Side-chain replacements in a nanobody directed at a bacterial DUF3781 protein

The starting design is a 126-residue nanobody that sits against a bacterial DUF3781 domain-containing protein, using all three of its complementarity-determining regions (CDRs). Every statement about binding here rests on computed structures and outcomes, not on measurement. Residues are numbered sequentially along each chain rather than by an antibody scheme.

Target sequence: MEHLLKAIIMERLCYTQLVYDRINRKLGLHLSPQEIESFVSDIIKCTDEAHILKKGKNYYISNGTVHIRITINSATYRVITVDKI

Starting nanobody: QVQLQESGGGLVAAGGSLRLSCAASGNLSSFFAVGWYRQAPGKERELVASILIGGSAKYADSVKGRFTISRDNAKNTVYLAMASLKPEDTAVYYCAAMRLRRGIGSLSDPDSYDYWGQGTQVTVSS

Computed backbone of the complex, before any changes:
Amino acid sequence: MEHLLKAIIMERLCYTQLVYDRINRKLGLHLSPQEIESFVSDIIKCTDEAHILKKGKNYYISNGTVHIRITINSATYRVITVDKI
Amino acid sequence: QVQLQESGGGLVAAGGSLRLSCAASGNLSSFFAVGWYRQAPGKERELVASILIGGSAKYADSVKGRFTISRDNAKNTVYLAMASLKPEDTAVYYCAAMRLRRGIGSLSDPDSYDYWGQGTQVTVSS
């Protein structure tokens, strides 16, 4: 049952056009939208559910191995941003 | 310090197959991406395939459908299975690994990769 949150996030994850540019800018990368979606999905898949924190309106998914935090709206599952951590 | 070591290269007839291995001395799962590059004589190094953390893969158009990249984190190894080999696939093949860092990065830009192997020769004869 504790695995359901990652499964729900992976199923419902969605993107706006502007977030692709934001992610590339924040990380210093030049990925296509499809590559960004794969990269975000890969990080979430490899992140332990214990490192998913709901705070306010958002889930914060922190992967210390690759030094990235992904921020997702907890109601819509829209990717808001990524950050290097 | 991470070291990468390629193996599996050699001479093969056109239409044949090879499987290249890239063994890492450090924790392979700590890299954002691992890629295979190749360099033919007189040409620039070009990306052949890359694999992200978690297994998502990208291929050069010239090898799609013929080459497969995969990773085995338990063995700290990335593989390139090459099938239907052509003489134009003849090159030195390099394994490279990327950590995320500040600045510009791209899966297809060799300057984005922090660690490189010494290369393994693949020669495809007609």

CDR2 lies along a target helix: Ile53 rests on the target's Cys46, the Gly54 backbone hydrogen-bonds to Lys45, Ser56 hydrogen-bonds to Asp42, and Lys58 forms a salt bridge with Glu35. Phe32 of CDR1 meets the target's Phe39. In CDR3, Leu100 lies against the target's Leu29 and Ile68, while Gly105 makes a backbone hydrogen bond with the target's Gly28. This nanobody is the initial working design, and each trial is made from and compared with the working design of the moment.

The first trial replaces arginine 102 with leucine in CDR3, which is predicted to be tolerated, without gain. The arginine only grazes the target's Lys84, and leucine finds no stable partner, so the positive charge appears to contribute little in this pose. Arginine stays.

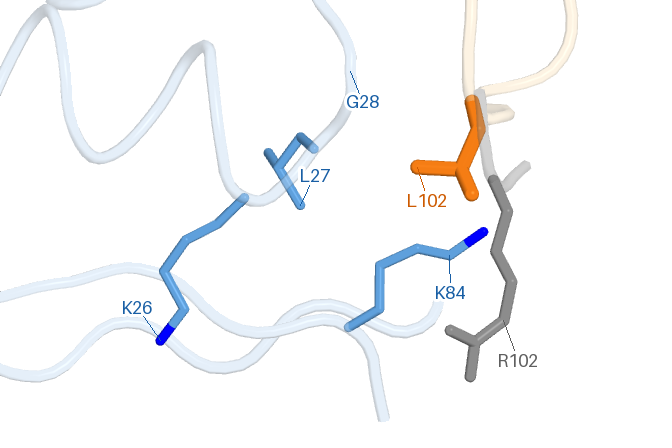
Arginine 102 to leucine near target Lys26, Leu27, Gly28 and Lys84, with the old side chain gray, the new one orange and target residues blue. The close-ups each come from a single predicted structure, whose polar contacts are dashed; the discussion ignores those that don't recur across predictions.

Changing glycine 103 to tryptophan, also in CDR3, is expected to reduce affinity. Glycine sits at the edge of the target's Leu27, Gly28 and Lys84, whereas the variant cannot be placed with confidence. The loop may need the small size or backbone freedom of glycine, which is retained.

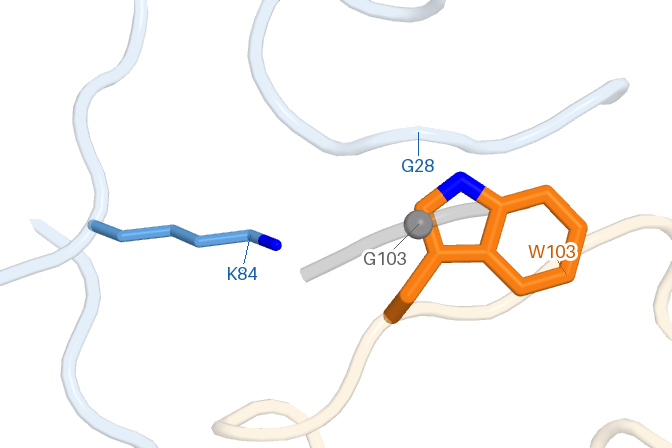
Glycine 103 to tryptophan near target Gly28 and Lys84, with the variant laid onto the earlier pose.

Replacing serine 106 with valine in CDR3 is predicted to be damaging. The serine has no lasting contact with the target, and the variant has no reliable pose, so contacts cannot explain the result. The working design is unchanged.

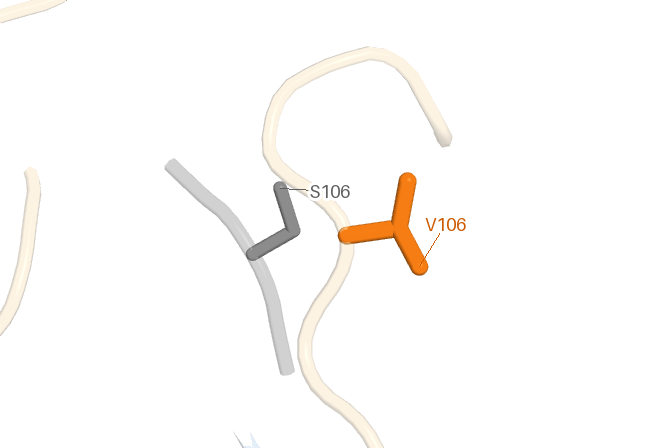
Serine 106 to valine, with no target residue close enough to be drawn.

Next comes glycine 105 to lysine in CDR3, a replacement expected to enhance affinity greatly. Glycine's backbone bond to the target's Gly28 gives way to lysine lying against His30, and the binder's Arg102 now settles on Gly28. Lysine has a long hydrocarbon stem suited to such packing, but the benefit may also come from a repositioning of CDR3 along this target loop. Lys105 enters the working design.

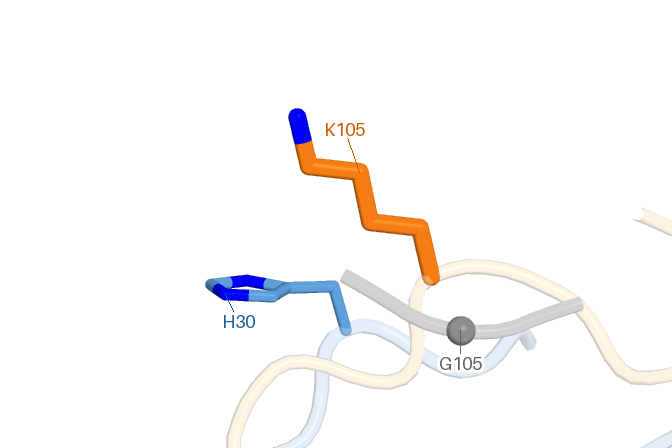
Glycine 105 to lysine beside target His30, with the old binder laid onto the new pose.

In CDR2, isoleucine 53 to proline is predicted to be advantageous. Isoleucine lies on Asp42 and Cys46 of the target helix, while proline contacts Val66 in a nearby target loop. The binder's Ser56 also gains packing against Asp42, and Leu100 against Lys84. Proline's compact ring restricts the backbone and may hold CDR2 in a shape that fits the helix. It is carried forward.

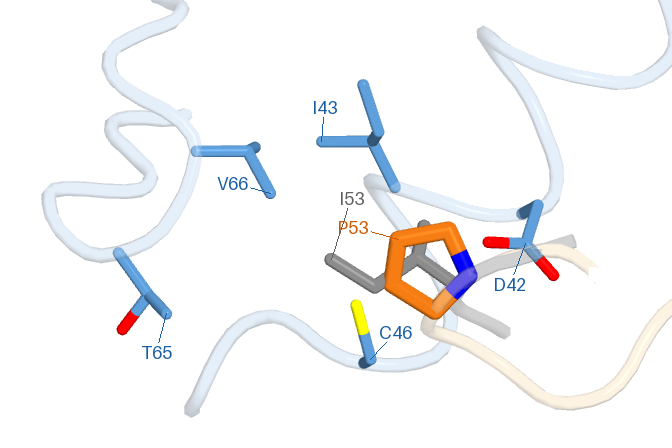
Isoleucine 53 to proline among target Asp42, Ile43, Cys46, Thr65 and Val66.

Serine 112 to alanine, late in CDR3, is expected to leave affinity about the same. Neither residue holds a contact with the target. Elsewhere, the binder's Ser106 gains a hydrogen bond to Glu35 as Leu100 loses Lys84, changes that may offset each other. The replacement is not adopted.

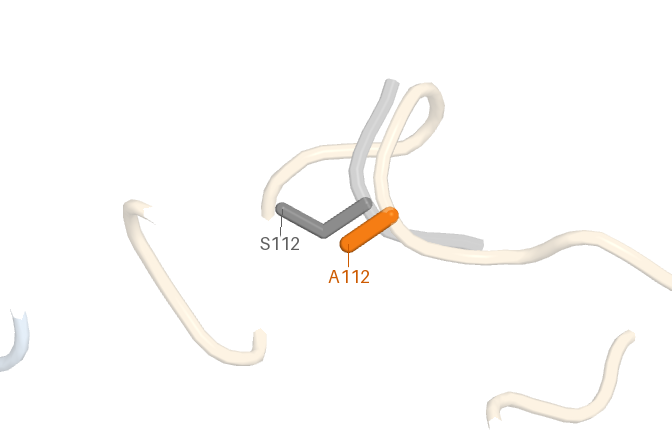
Serine 112 to alanine, with no target residue near enough to appear.

In CDR1, serine 30 to threonine is predicted to be tolerated. Both small hydroxyl side chains merely brush the target's Thr65 and Val66, and the binder's Pro53 loses its contact with Val66 at no evident cost. With nothing gained overall, serine remains.

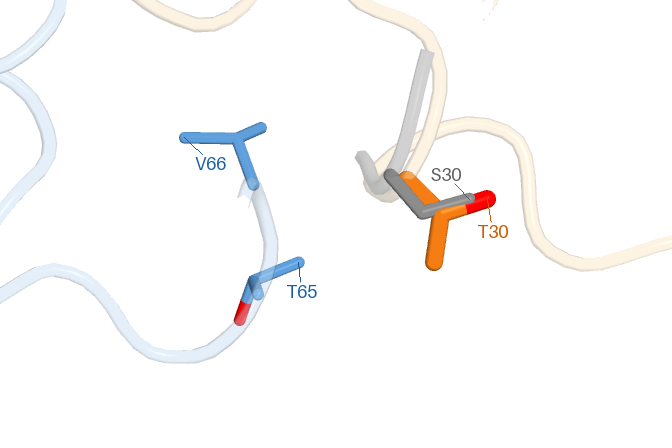
Serine 30 to threonine beside target Thr65 and Val66.

Returning to CDR3, arginine 102 to glycine is expected to reduce affinity sharply. Packing on the target's Gly28 disappears, and the binder's Leu52, Gly54 and Ser56 each lose an interaction with Asp42. New contacts, including a restored salt bridge from binder Lys58 to Glu35, do not compensate. Since leucine was tolerated here, albeit in the starting design, the position may need a substantial side chain or a less flexible backbone more than a charge. Arginine is kept.

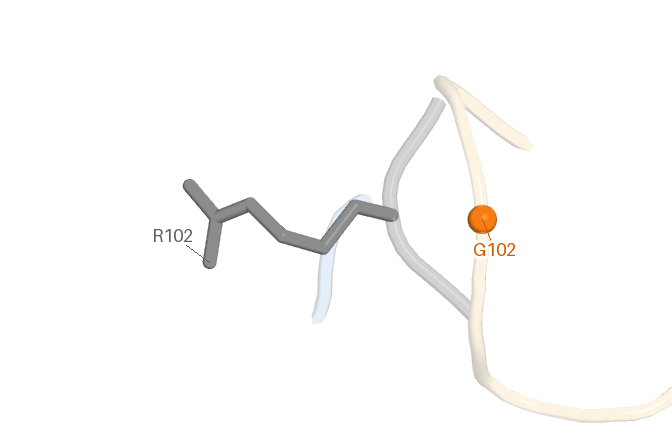
Arginine 102 to glycine, with the old binder laid onto the new pose and no target residue within drawing range.

Leucine 107 to arginine in CDR3 is predicted to be severely damaging. Leucine nestles against the target's Leu31 and Glu35, whereas arginine keeps only the backbone hydrogen bond to Glu35. CDR2 also loses interactions with the target's Phe39, Asp42 and Val66, although its Lys58 again pairs with Glu35. Despite the nearby acid, this site seems to suit a nonpolar side chain, and leucine stays.

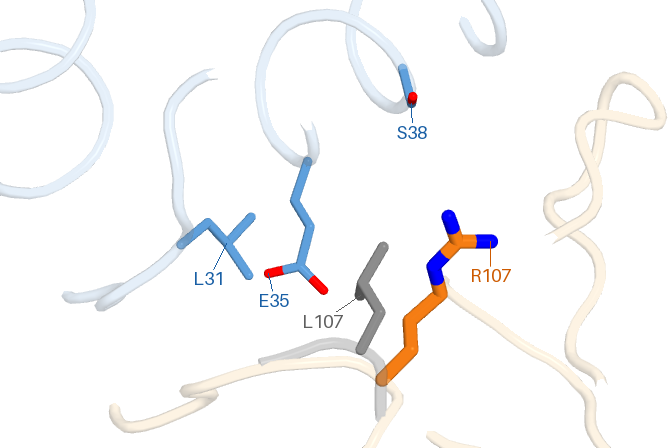
Leucine 107 to arginine near target Leu31, Glu35 and Ser38.

A large drop in affinity is expected from leucine 52 to phenylalanine in CDR2. Both residues lie against Ser38, Phe39 and Asp42 of the target helix, and only the contact between binder Pro53 and Val66 is lost. That hardly explains so large an effect, though the rigid ring may fit the helix less closely. The variant is set aside.

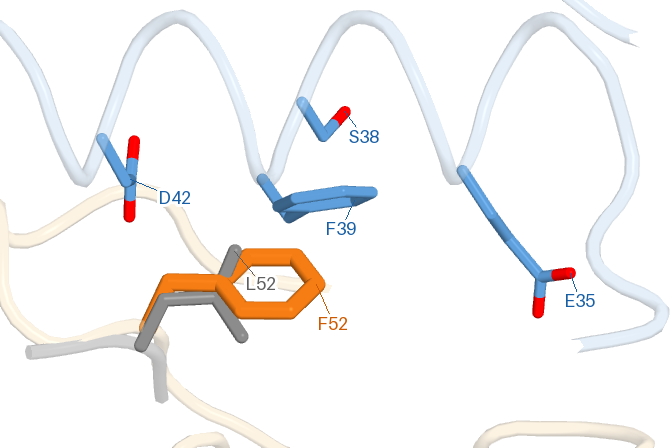
Leucine 52 to phenylalanine against target Glu35, Ser38, Phe39 and Asp42.

Shortening isoleucine 104 to valine in CDR3 is predicted to be damaging. Valine preserves both the packing on the target's Leu29 and the backbone bond with His30. The shifts elsewhere match those of the tolerated replacement at binder position 112, so the likelier cause is that valine, one carbon smaller, covers Leu29 less fully. Isoleucine is retained.

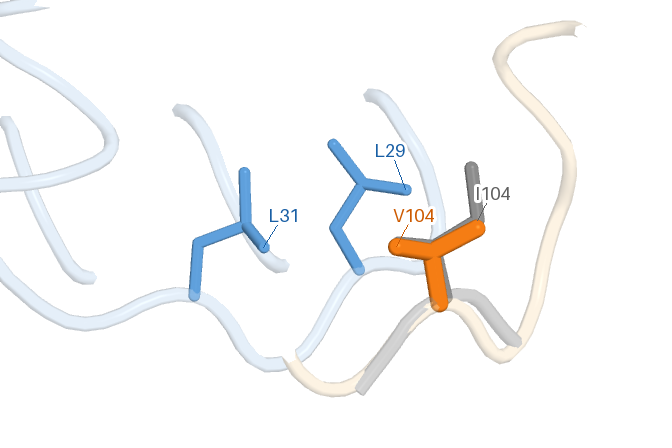
Isoleucine 104 to valine beside target Leu29 and Leu31.

With leucine 52 to tyrosine in CDR2, affinity is expected to fall steeply. Of leucine's target partners, tyrosine keeps Asp42 but loses Ser38 and Phe39, while the binder's Pro53 and Leu100 part from Val66 and Lys84, respectively. Together with the phenylalanine result, this suggests that an aromatic ring is too bulky here. Leucine remains.

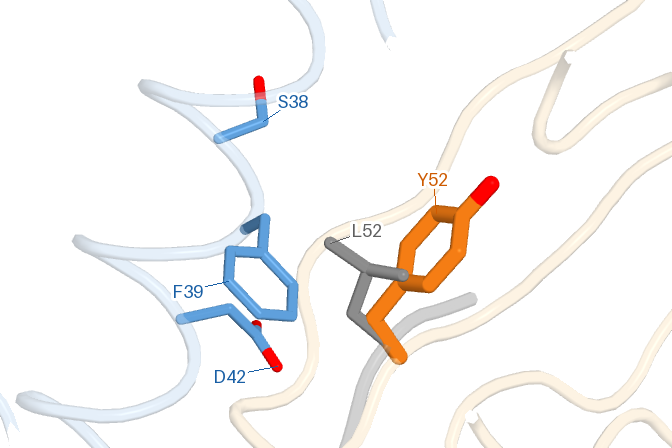
Leucine 52 to tyrosine against target Ser38, Phe39 and Asp42.

Serine 30 to asparagine in CDR1 is expected to reduce affinity. Asparagine still skims the target's Thr65 but no longer Val66, and binder Leu100 loses Lys84. These small changes explain little, although the site may accommodate a short hydroxyl side chain better than an amide. The working design keeps serine.

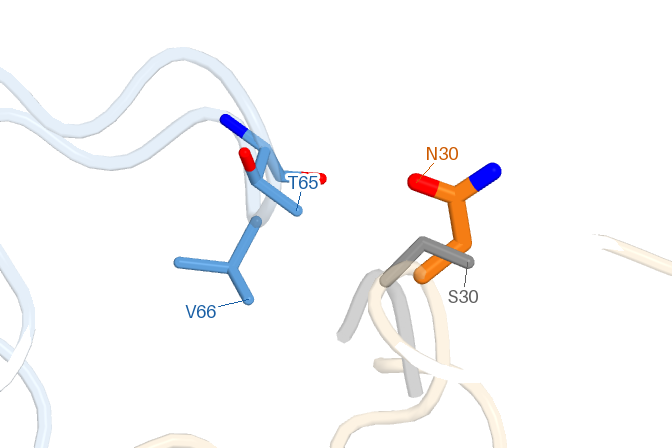
Serine 30 to asparagine near target Thr65 and Val66.

The replacement of serine 106 by tryptophan in CDR3 is predicted to be highly damaging. Serine now lightly touches the target's Leu31 and Glu35, and tryptophan presses against both as well as Phe39. However, the binder's Leu52 loses Ser38 and Phe39, and Leu100 loses Lys84, so the ring seems to win its contacts at the expense of existing ones. Given the valine result, a small polar residue may matter as much as room, and serine stays.

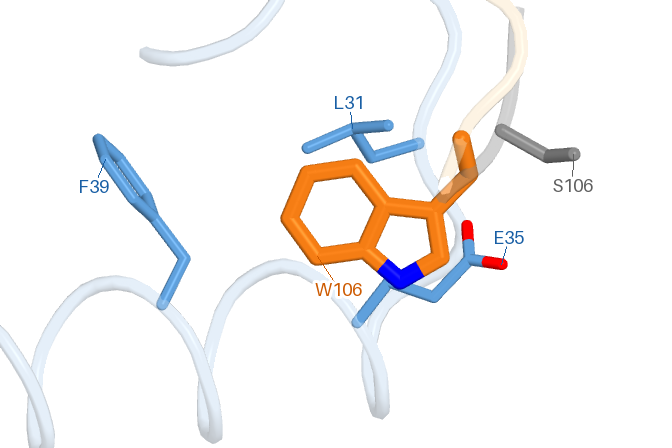
Serine 106 to tryptophan against target Leu31, Glu35 and Phe39.

Serine 56 to threonine in CDR2 is expected to enhance affinity. Threonine keeps the same packing and the same backbone and side-chain hydrogen bonds with the target's Asp42. The contacts therefore do not explain the gain, though the added methyl group may help orient the hydroxyl toward the carboxylate. Thr56 joins the working design.

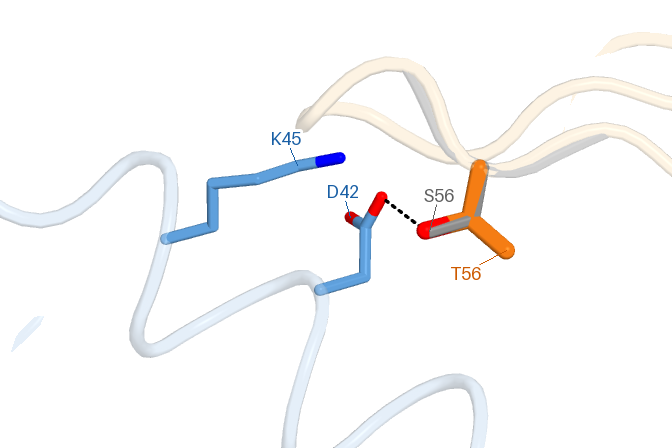
Serine 56 to threonine beside target Asp42 and Lys45.

Arginine 101 to asparagine in CDR3 is predicted to be damaging. Arginine skirts the target's Leu27, Gly28, Leu29 and Lys84, while asparagine reaches only Lys84. The binder's Phe32 and Pro53 gain nonpolar contacts, but Arg102 and Gly103 lose their hold on Gly28, and Leu52 leaves Ser38. Arginine may thus support the placement of its neighbors, and it is kept.

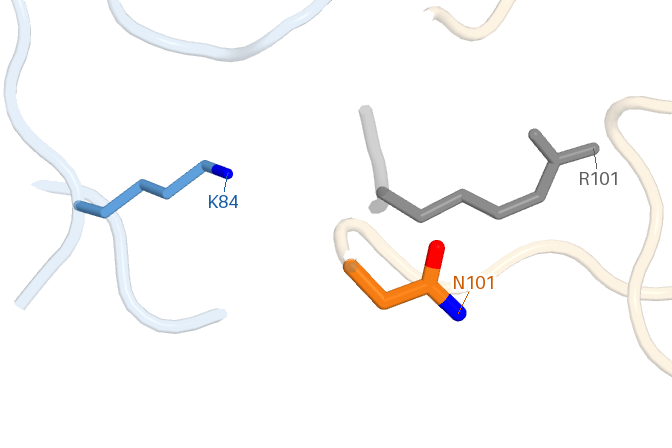
Arginine 101 to asparagine near target Lys84.

The best design overall combines glycine 105 to lysine, isoleucine 53 to proline and serine 56 to threonine. Its interface is modelled with confidence, and its predicted affinity is far above that of the starting nanobody.

Final nanobody: QVQLQESGGGLVAAGGSLRLSCAASGNLSSFFAVGWYRQAPGKERELVASILPGGTAKYADSVKGRFTISRDNAKNTVYLAMASLKPEDTAVYYCAAMRLRRGIKSLSDPDSYDYWGQGTQVTVSS

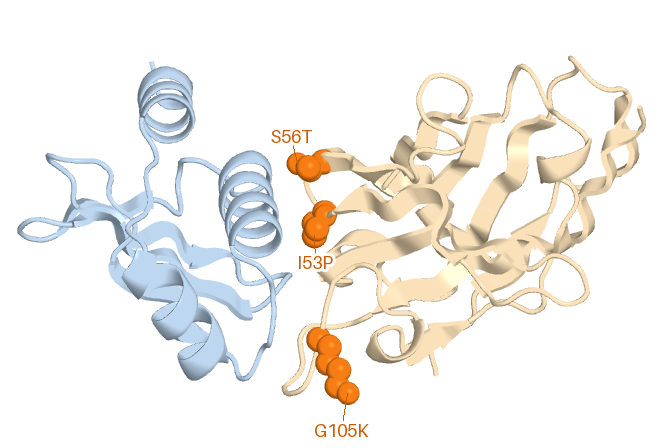
The final complex, with the target pale blue, the binder pale orange and the side chains that differ from the start as orange spheres.

For this target, the predictions favor a binder that holds the helix from Glu35 to Lys45 together with the loop from Gly28 to Leu31. On the helix, they favor leucine at binder position 52 against Ser38, Phe39 and Asp42, with Phe32 also meeting Phe39. Proline is preferred at 53, beside the target's Val66, and threonine at 56, whose hydroxyl joins the backbone of binder residues 54 to 56 in bonding to Asp42.

Along the target loop, aliphatic side chains carry the packing: the binder's Leu100 and Ile104 on Leu29, and Leu107 on Leu31. Backbone bonds from binder positions 103 and 104 secure Gly28 and His30. The predictions also favor retaining Arg101 and Arg102 and placing lysine at 105, although its contact with His30 is not prominent in the final model. In the binder, they argue against aromatic rings at 52, 103 and 106, valine at 104 or 106, arginine at 107, glycine at 102, and asparagine at 30 or 101. Extra contacts appear to be of little value when they disturb the fit on either the helix or the loop.